# A helical minibinder against a DUF3102 domain-containing protein

A tyrosine, with its broad ring and polar tip, stands out on one helical face of this DUF3102 domain-containing protein from Pseudomonadota. Beside it lie alanines and leucines, with charged residues farther out. All structures and binding outcomes here are predictions from modeled complexes, not measurements.

Target sequence: MSACKPTDPASRRQFHEEHAGQARDEALRLLAQRDAMGPRWLAWVATELYHLKPSAFANMVRRELERLNTADLQFGQASKELH

Starting binder: SIDELAEDILSDIFKYALKGNFKEAKSKIRKYKKMLKKLLKISKEKEKVKALLIPLDFFFELVEEDEAEVAANN

Folding the sequences together gives this model.
């Protein structure tokens, strides 16, 4: 039985709830390599997302990575401003 | 080299796709596809150029699905 990507709001939320932990873990794995890879990181992330299936999961990972990457920069700025 | 070009293209596209800037990401993909099709005619490494075109089609569809999910998200 092939994995199904739900399209209605309730089924889509259930898919997101069931895979949210996996998507966060994958996003954290990708983010962990940002400093080590430097300028090559974005292209590598694109390649990693290209291989994730289904595309709904890849989009969840992309959104989590965007959130984590932005929060990392904002927390750094907020810390400096509080001091 | 074609490998360095591939990294540059993916990085340029993905800095917008990662931020959710779907319009700019799609615009970049269209421009790079046109450039790669021209390069394909003159390159000695045609298989590498073709191998880069296929992921661009995938990323275009990924960005469109992302737009649809954002619009449907509560």

At the start, binder helix 1 lays L10, F14 and L18 across target residues including A43, A46 and L65. Helix 3 surrounds the target's tyrosine, Y50, with P55, F58 and F59, and pairs acidic side chains with target R62 and R63. Each round modifies the parent, meaning the best design so far.

## Helix 3 beside the tyrosine

Round 1 makes I54→R, and according to the prediction the variant binds about as well as the parent. Both side chains only graze target Y50, so the added charge has no evident partner. The parent stays.

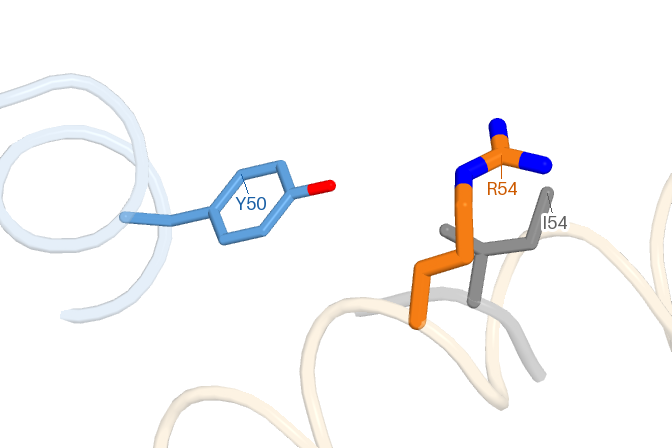
I54→R beside target Y50, with the old side chain gray, the new one orange and target residues blue. In every panel, a dashed line is a polar contact in that particular model; the discussion ignores those that don't recur across predictions.

Round 2 makes P55→R, and predicted engagement of the target strengthens. Proline rests against target Y50, whereas arginine merely brushes T47, and binder F14 now reaches Y50. Proline lacks the backbone NH that helices use for hydrogen bonding, so the benefit may come from a more regular helix. R55 is carried forward.

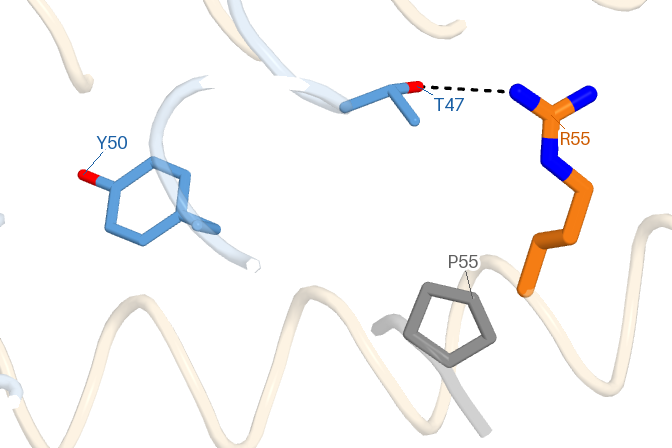
P55→R with target T47 and Y50.

Round 3 tries I54→F, and the computed verdict is improved binding. Neither residue holds a lasting contact with the target. Elsewhere, binder D66 settles against target R62 while other contacts lapse, leaving the gain without a clear explanation. F54 joins the parent.

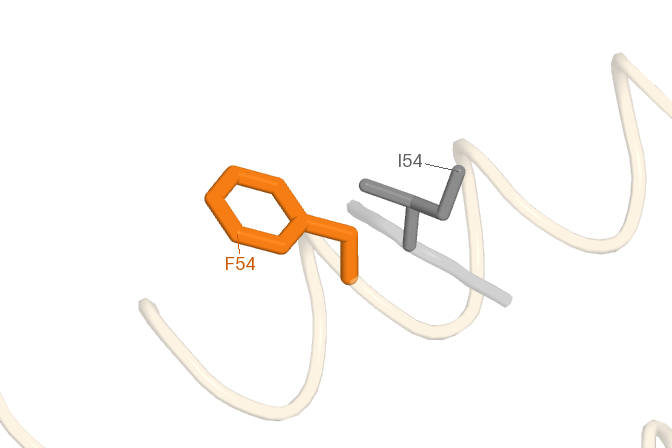
I54→F, with no target residue near enough to draw.

## Helix 1 and the nonpolar patch

Round 4 pairs L10→I with F14→M, and predicted binding is up. Isoleucine keeps leucine's contact with target A43. Methionine retains target L42 and A46 but trades V45 and L49 for Y50. Its flexible chain may follow this surface better than a rigid ring, though neither substitution can be credited alone. Both are kept.

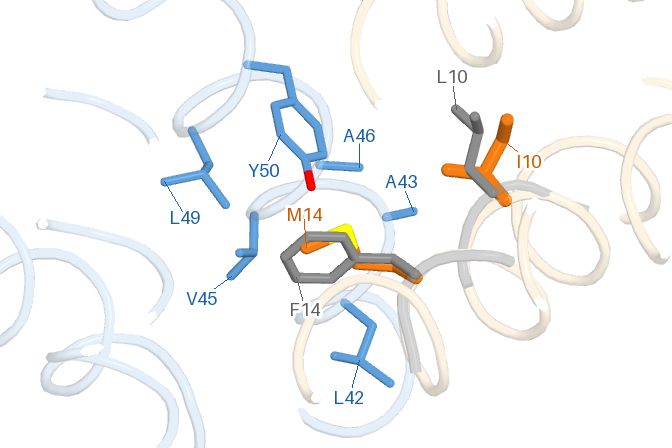
L10→I and F14→M with target L42, A43, V45, A46, L49 and Y50.

In round 5, M14→E is predicted to bind far worse than the parent. Methionine covers target L42, A46 and Y50, while the variant has no reliable placement. Burying a carboxylate on this largely nonpolar patch probably strips away its water without compensation. M14 stays.

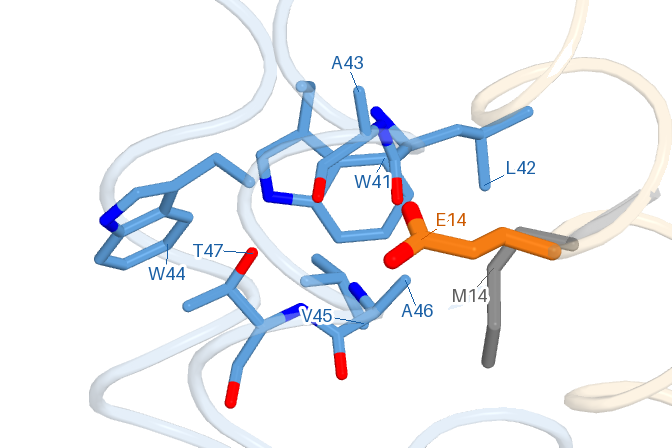
M14→E laid onto the parent's pose, with target W41 through T47.

Round 6 makes F59→M on helix 3, and modeled engagement weakens. Phenylalanine presses against target A46 and Y50, but methionine only skims A46. The ring seems to fill this space better, and it is retained.

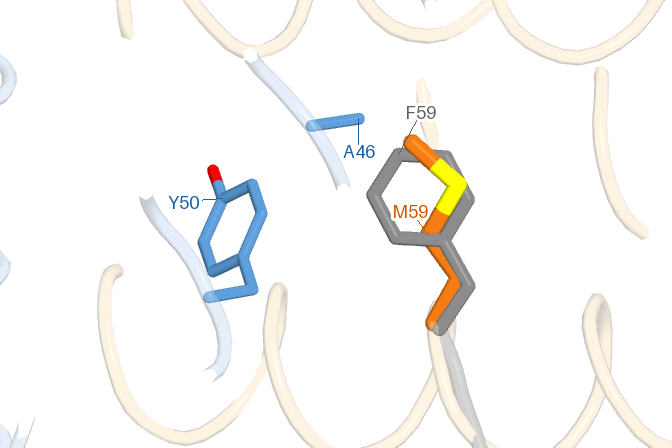
F59→M with target A46 and Y50.

For S11→F in round 7, the predicted verdict is much poorer binding. Serine hydrogen-bonds to the backbone of target A43, and the variant cannot be placed with confidence. Phenylalanine lacks the hydroxyl and is probably too large for so close an approach. S11 remains.

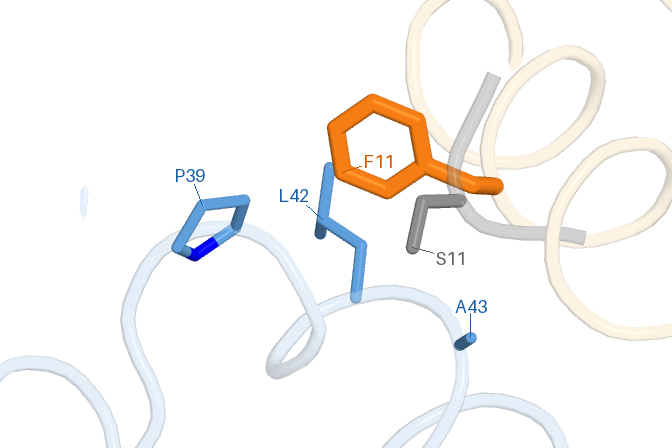
S11→F with target P39, L42 and A43.

Round 8 brings E7→L, and the computed call is essentially flat. Leucine still leans on target R40 but cannot form glutamate's salt bridge. That pairing may be worth little overall, as is common where water competes for charges. The parent is unchanged.

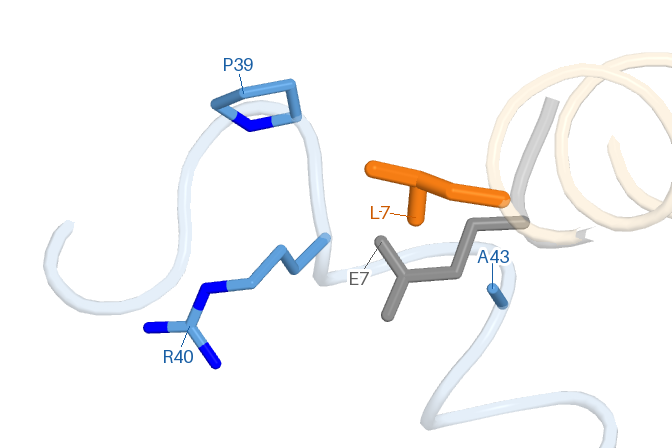
E7→L with target P39, R40 and A43.

In round 9, G20→L is predicted to bind far worse than the parent. This glycine, in the loop after helix 1, scarcely meets target R62, so contacts do not explain why the variant lacks a dependable pose. The turn may need backbone angles that glycine adopts easily. G20 stays.

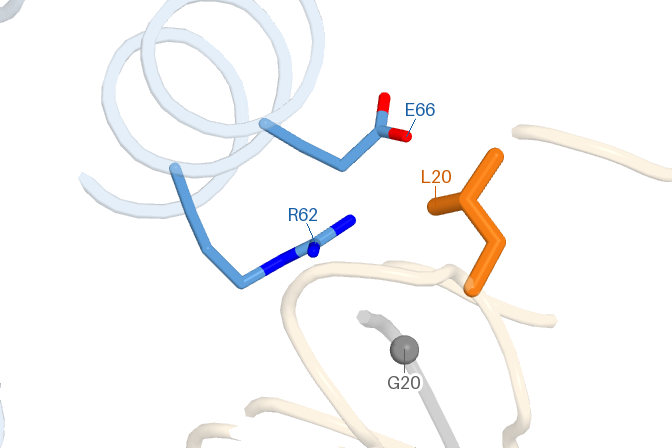
G20→L with target R62 and E66.

## The end of helix 3 and the flanks of the site

Round 10 combines E65→I with E69→F, and predicted engagement falls sharply. Binder E65 lightly touches target K53 and S55. Binder E69, initially paired with target R63, by now forms salt bridges with K5 and R12, hydrogen-bonds to S55 and rests against A56 and N59. The variant has no convincing placement, plausibly because it loses this polar network, but the two effects cannot be separated. Neither substitution is kept.

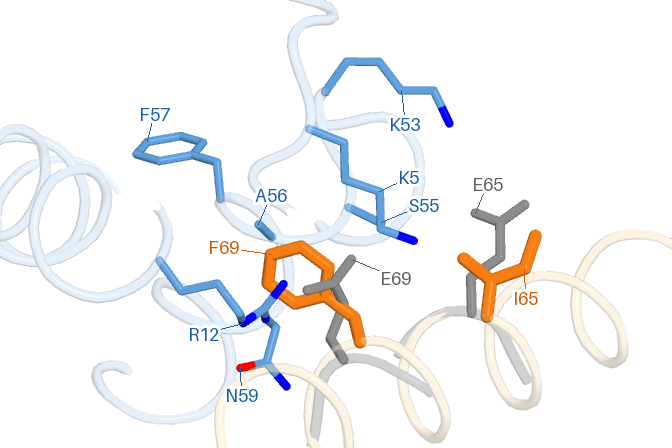
E65→I and E69→F laid onto the parent's pose, near target K5, R12, K53 and S55.

Round 11 makes E69→K, and the computed verdict is much weaker binding. Lysine puts a positive charge where glutamate pairs with target K5 and R12. Lost attraction and added repulsion likely explain why no trustworthy pose emerges. The parent stands.

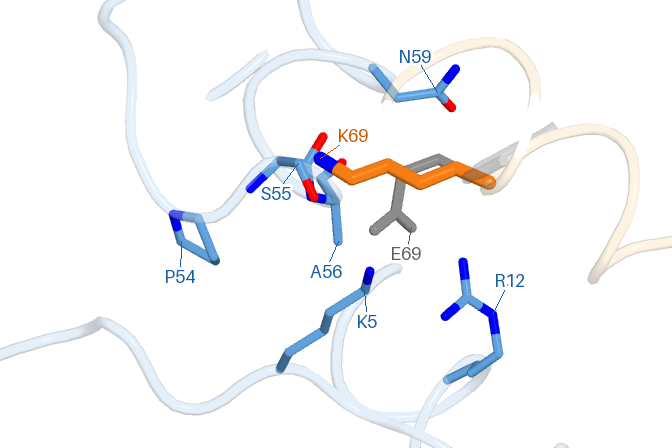
E69→K laid onto the parent's pose, near target K5, R12 and S55.

Round 12 joins F22→K in helix 2 with A72→E in helix 3, and predicted binding is far down. Lysine gives up the ring's contact with target R62. Glutamate replaces alanine's packing against target R12 with a salt bridge and touches P9, while the binder shifts position. A new salt bridge thus need not mean a better design, although either substitution could be responsible. Both are dropped.

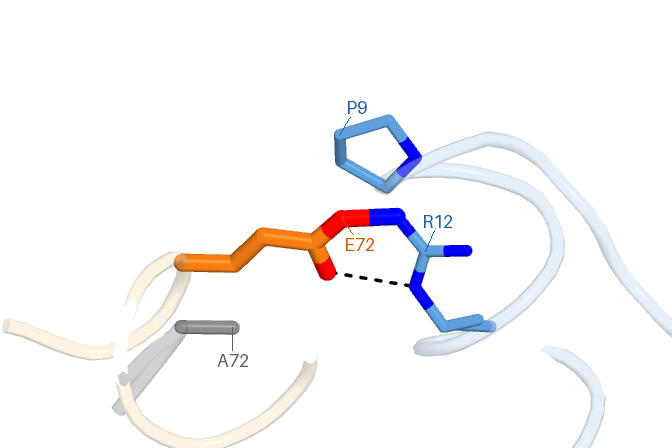
A72→E with target P9 and R12, the parent laid onto the new pose.

In round 13, L18→V with F58→L is predicted to bind far worse than the parent. Binder L18 lies against target L65 and E66, with a backbone hydrogen bond to R62, while binder F58 meets target H51. The variant's placement is uncertain. Either smaller side chain may fall short of its partners, and neither is adopted.

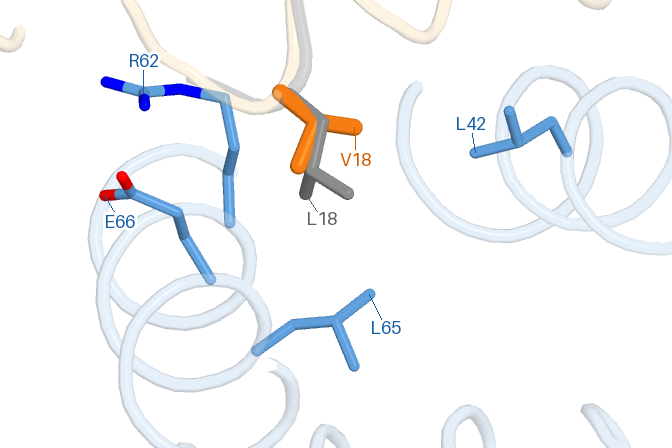
L18→V laid onto the parent's pose, with target L42, R62, L65 and E66.

Round 14 makes E69→Q, and modeled engagement drops steeply. Glutamine still sits against target S55 and A56, but the salt bridges to K5 and R12 and the hydrogen bond to S55 disappear. Because the shape hardly changes, this comparison suggests that the charge itself matters. E69 stays.

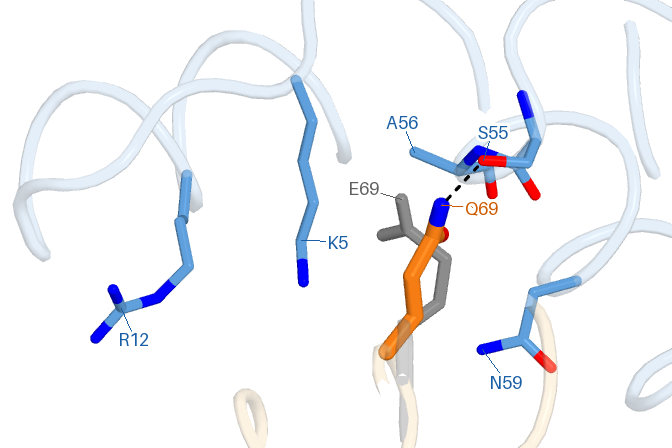
E69→Q with target K5, R12, S55, A56 and N59.

Round 15 makes I10→D and K15→L in helix 1, and the predicted verdict is greatly worsened binding. Aspartate keeps isoleucine's contact with target A43 and adds A46, and leucine sits more fully on target L42 than lysine does. The binder shifts, and its L18 loses target R62 and E66. A charge against alanines is a plausible cause, though it is not tested alone. The parent is retained.

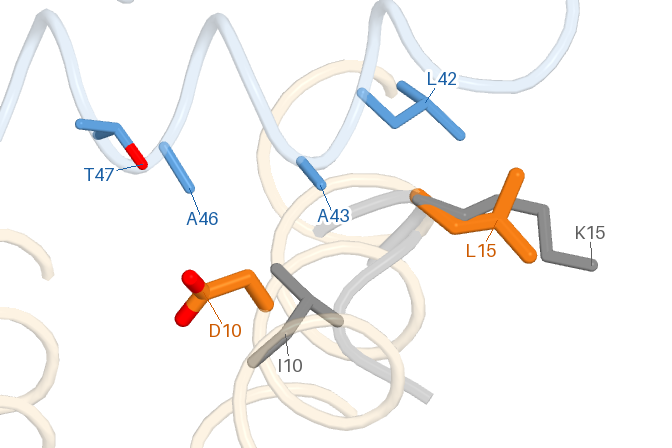
I10→D and K15→L with target L42, A43, A46 and T47.

## Helix 3 along the polar surface

For E69→A in round 16, the computed call is that binding is down. Alanine is too short for glutamate's network around target K5, R12 and S55, and makes no persistent contact. Binder E65 picks up a hydrogen bond to target S55, perhaps softening the loss. Alanine is not kept.

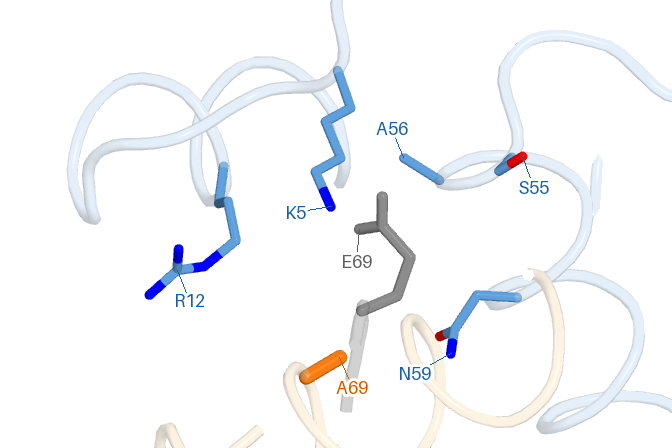
E69→A with target K5, R12, S55, A56 and N59.

In round 17, E69→H is predicted to bind far worse than the parent. Histidine preserves the hydrogen bond to target S55 but, being mostly neutral, loses the salt bridges. That hydrogen bond alone appears insufficient, and glutamate stays.

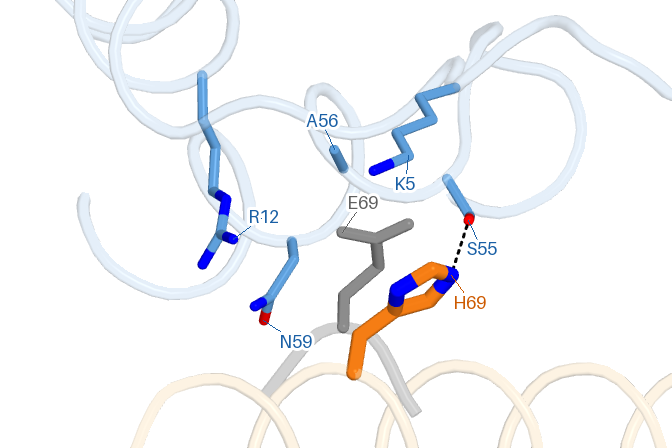
E69→H with target K5, R12, S55, A56 and N59.

Round 18 tries E69→W, and predicted engagement wanes severely. Tryptophan spreads over target K5, P6, R12, A56 and N59 without glutamate's polar bonds. Broad coverage apparently cannot replace a matching charge here, so the parent stands.

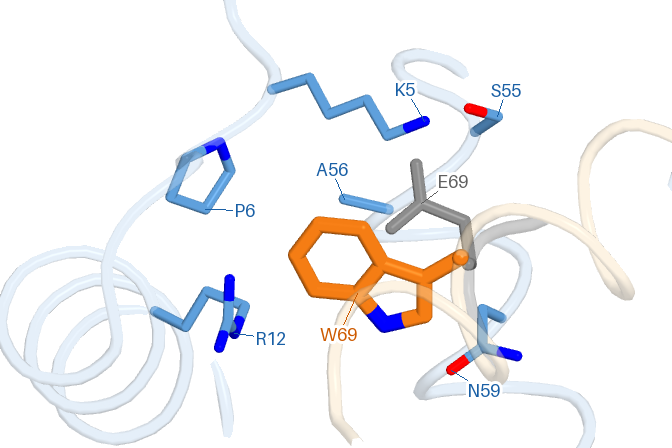
E69→W with target K5, P6, R12, A56 and N59.

Round 19 makes D66→L, and the computed verdict is improved binding. Aspartate hydrogen-bonds to target Y50 and N59 and forms a salt bridge with R62. Leucine instead nestles against target A58 and N59, while binder F58 gains target Y50 and binder L62 gains target L49. Aspartate's bonds may not repay the cost of shedding its water in this spot. L66 is kept.

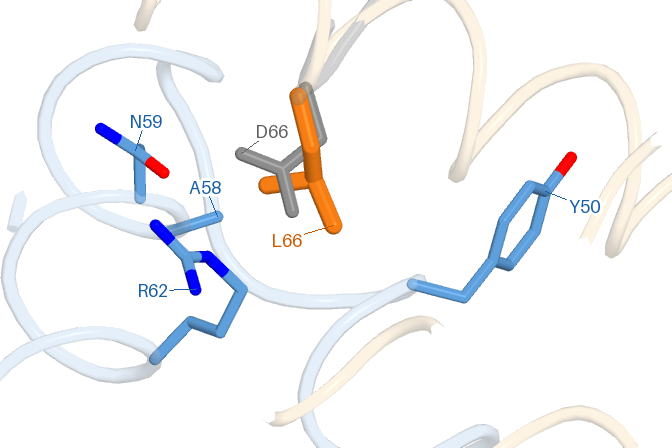
D66→L with target Y50, A58, N59 and R62.

## The whole interface

The best design overall comes from round 19 and carries L10→I, F14→M, I54→F, P55→R and D66→L. It is predicted to bind far better than the start, with a confidently modeled interface.

Final binder: SIDELAEDIISDIMKYALKGNFKEAKSKIRKYKKMLKKLLKISKEKEKVKALLFRLDFFFELVEELEAEVAANN

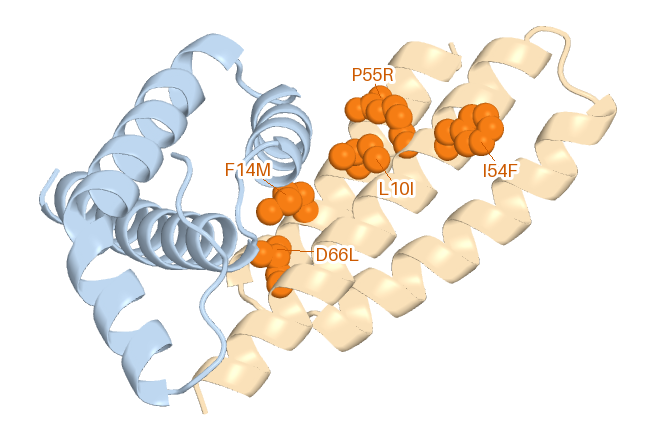
The final complex, with the target pale blue, the binder pale orange and side chains that differ from the start as orange spheres.

The predictions favor a nonpolar center: binder I10 and M14 over target L42, A43 and A46, an aromatic ring at binder position 59, and leucine at 66 against target A58 and N59. Binder L18, F22 and F58 extend this packing, though each is tested only within a pair. Binder F54 and R55 are also favored, possibly through indirect effects.

Near the end of helix 3, the predictions favor glutamate at binder position 69, facing target K5, R12 and S55, over every replacement tried. They disfavor removing or reversing that charge, placing acids against the nonpolar patch at binder position 14 and possibly 10, and putting bulky side chains in place of binder S11 or G20.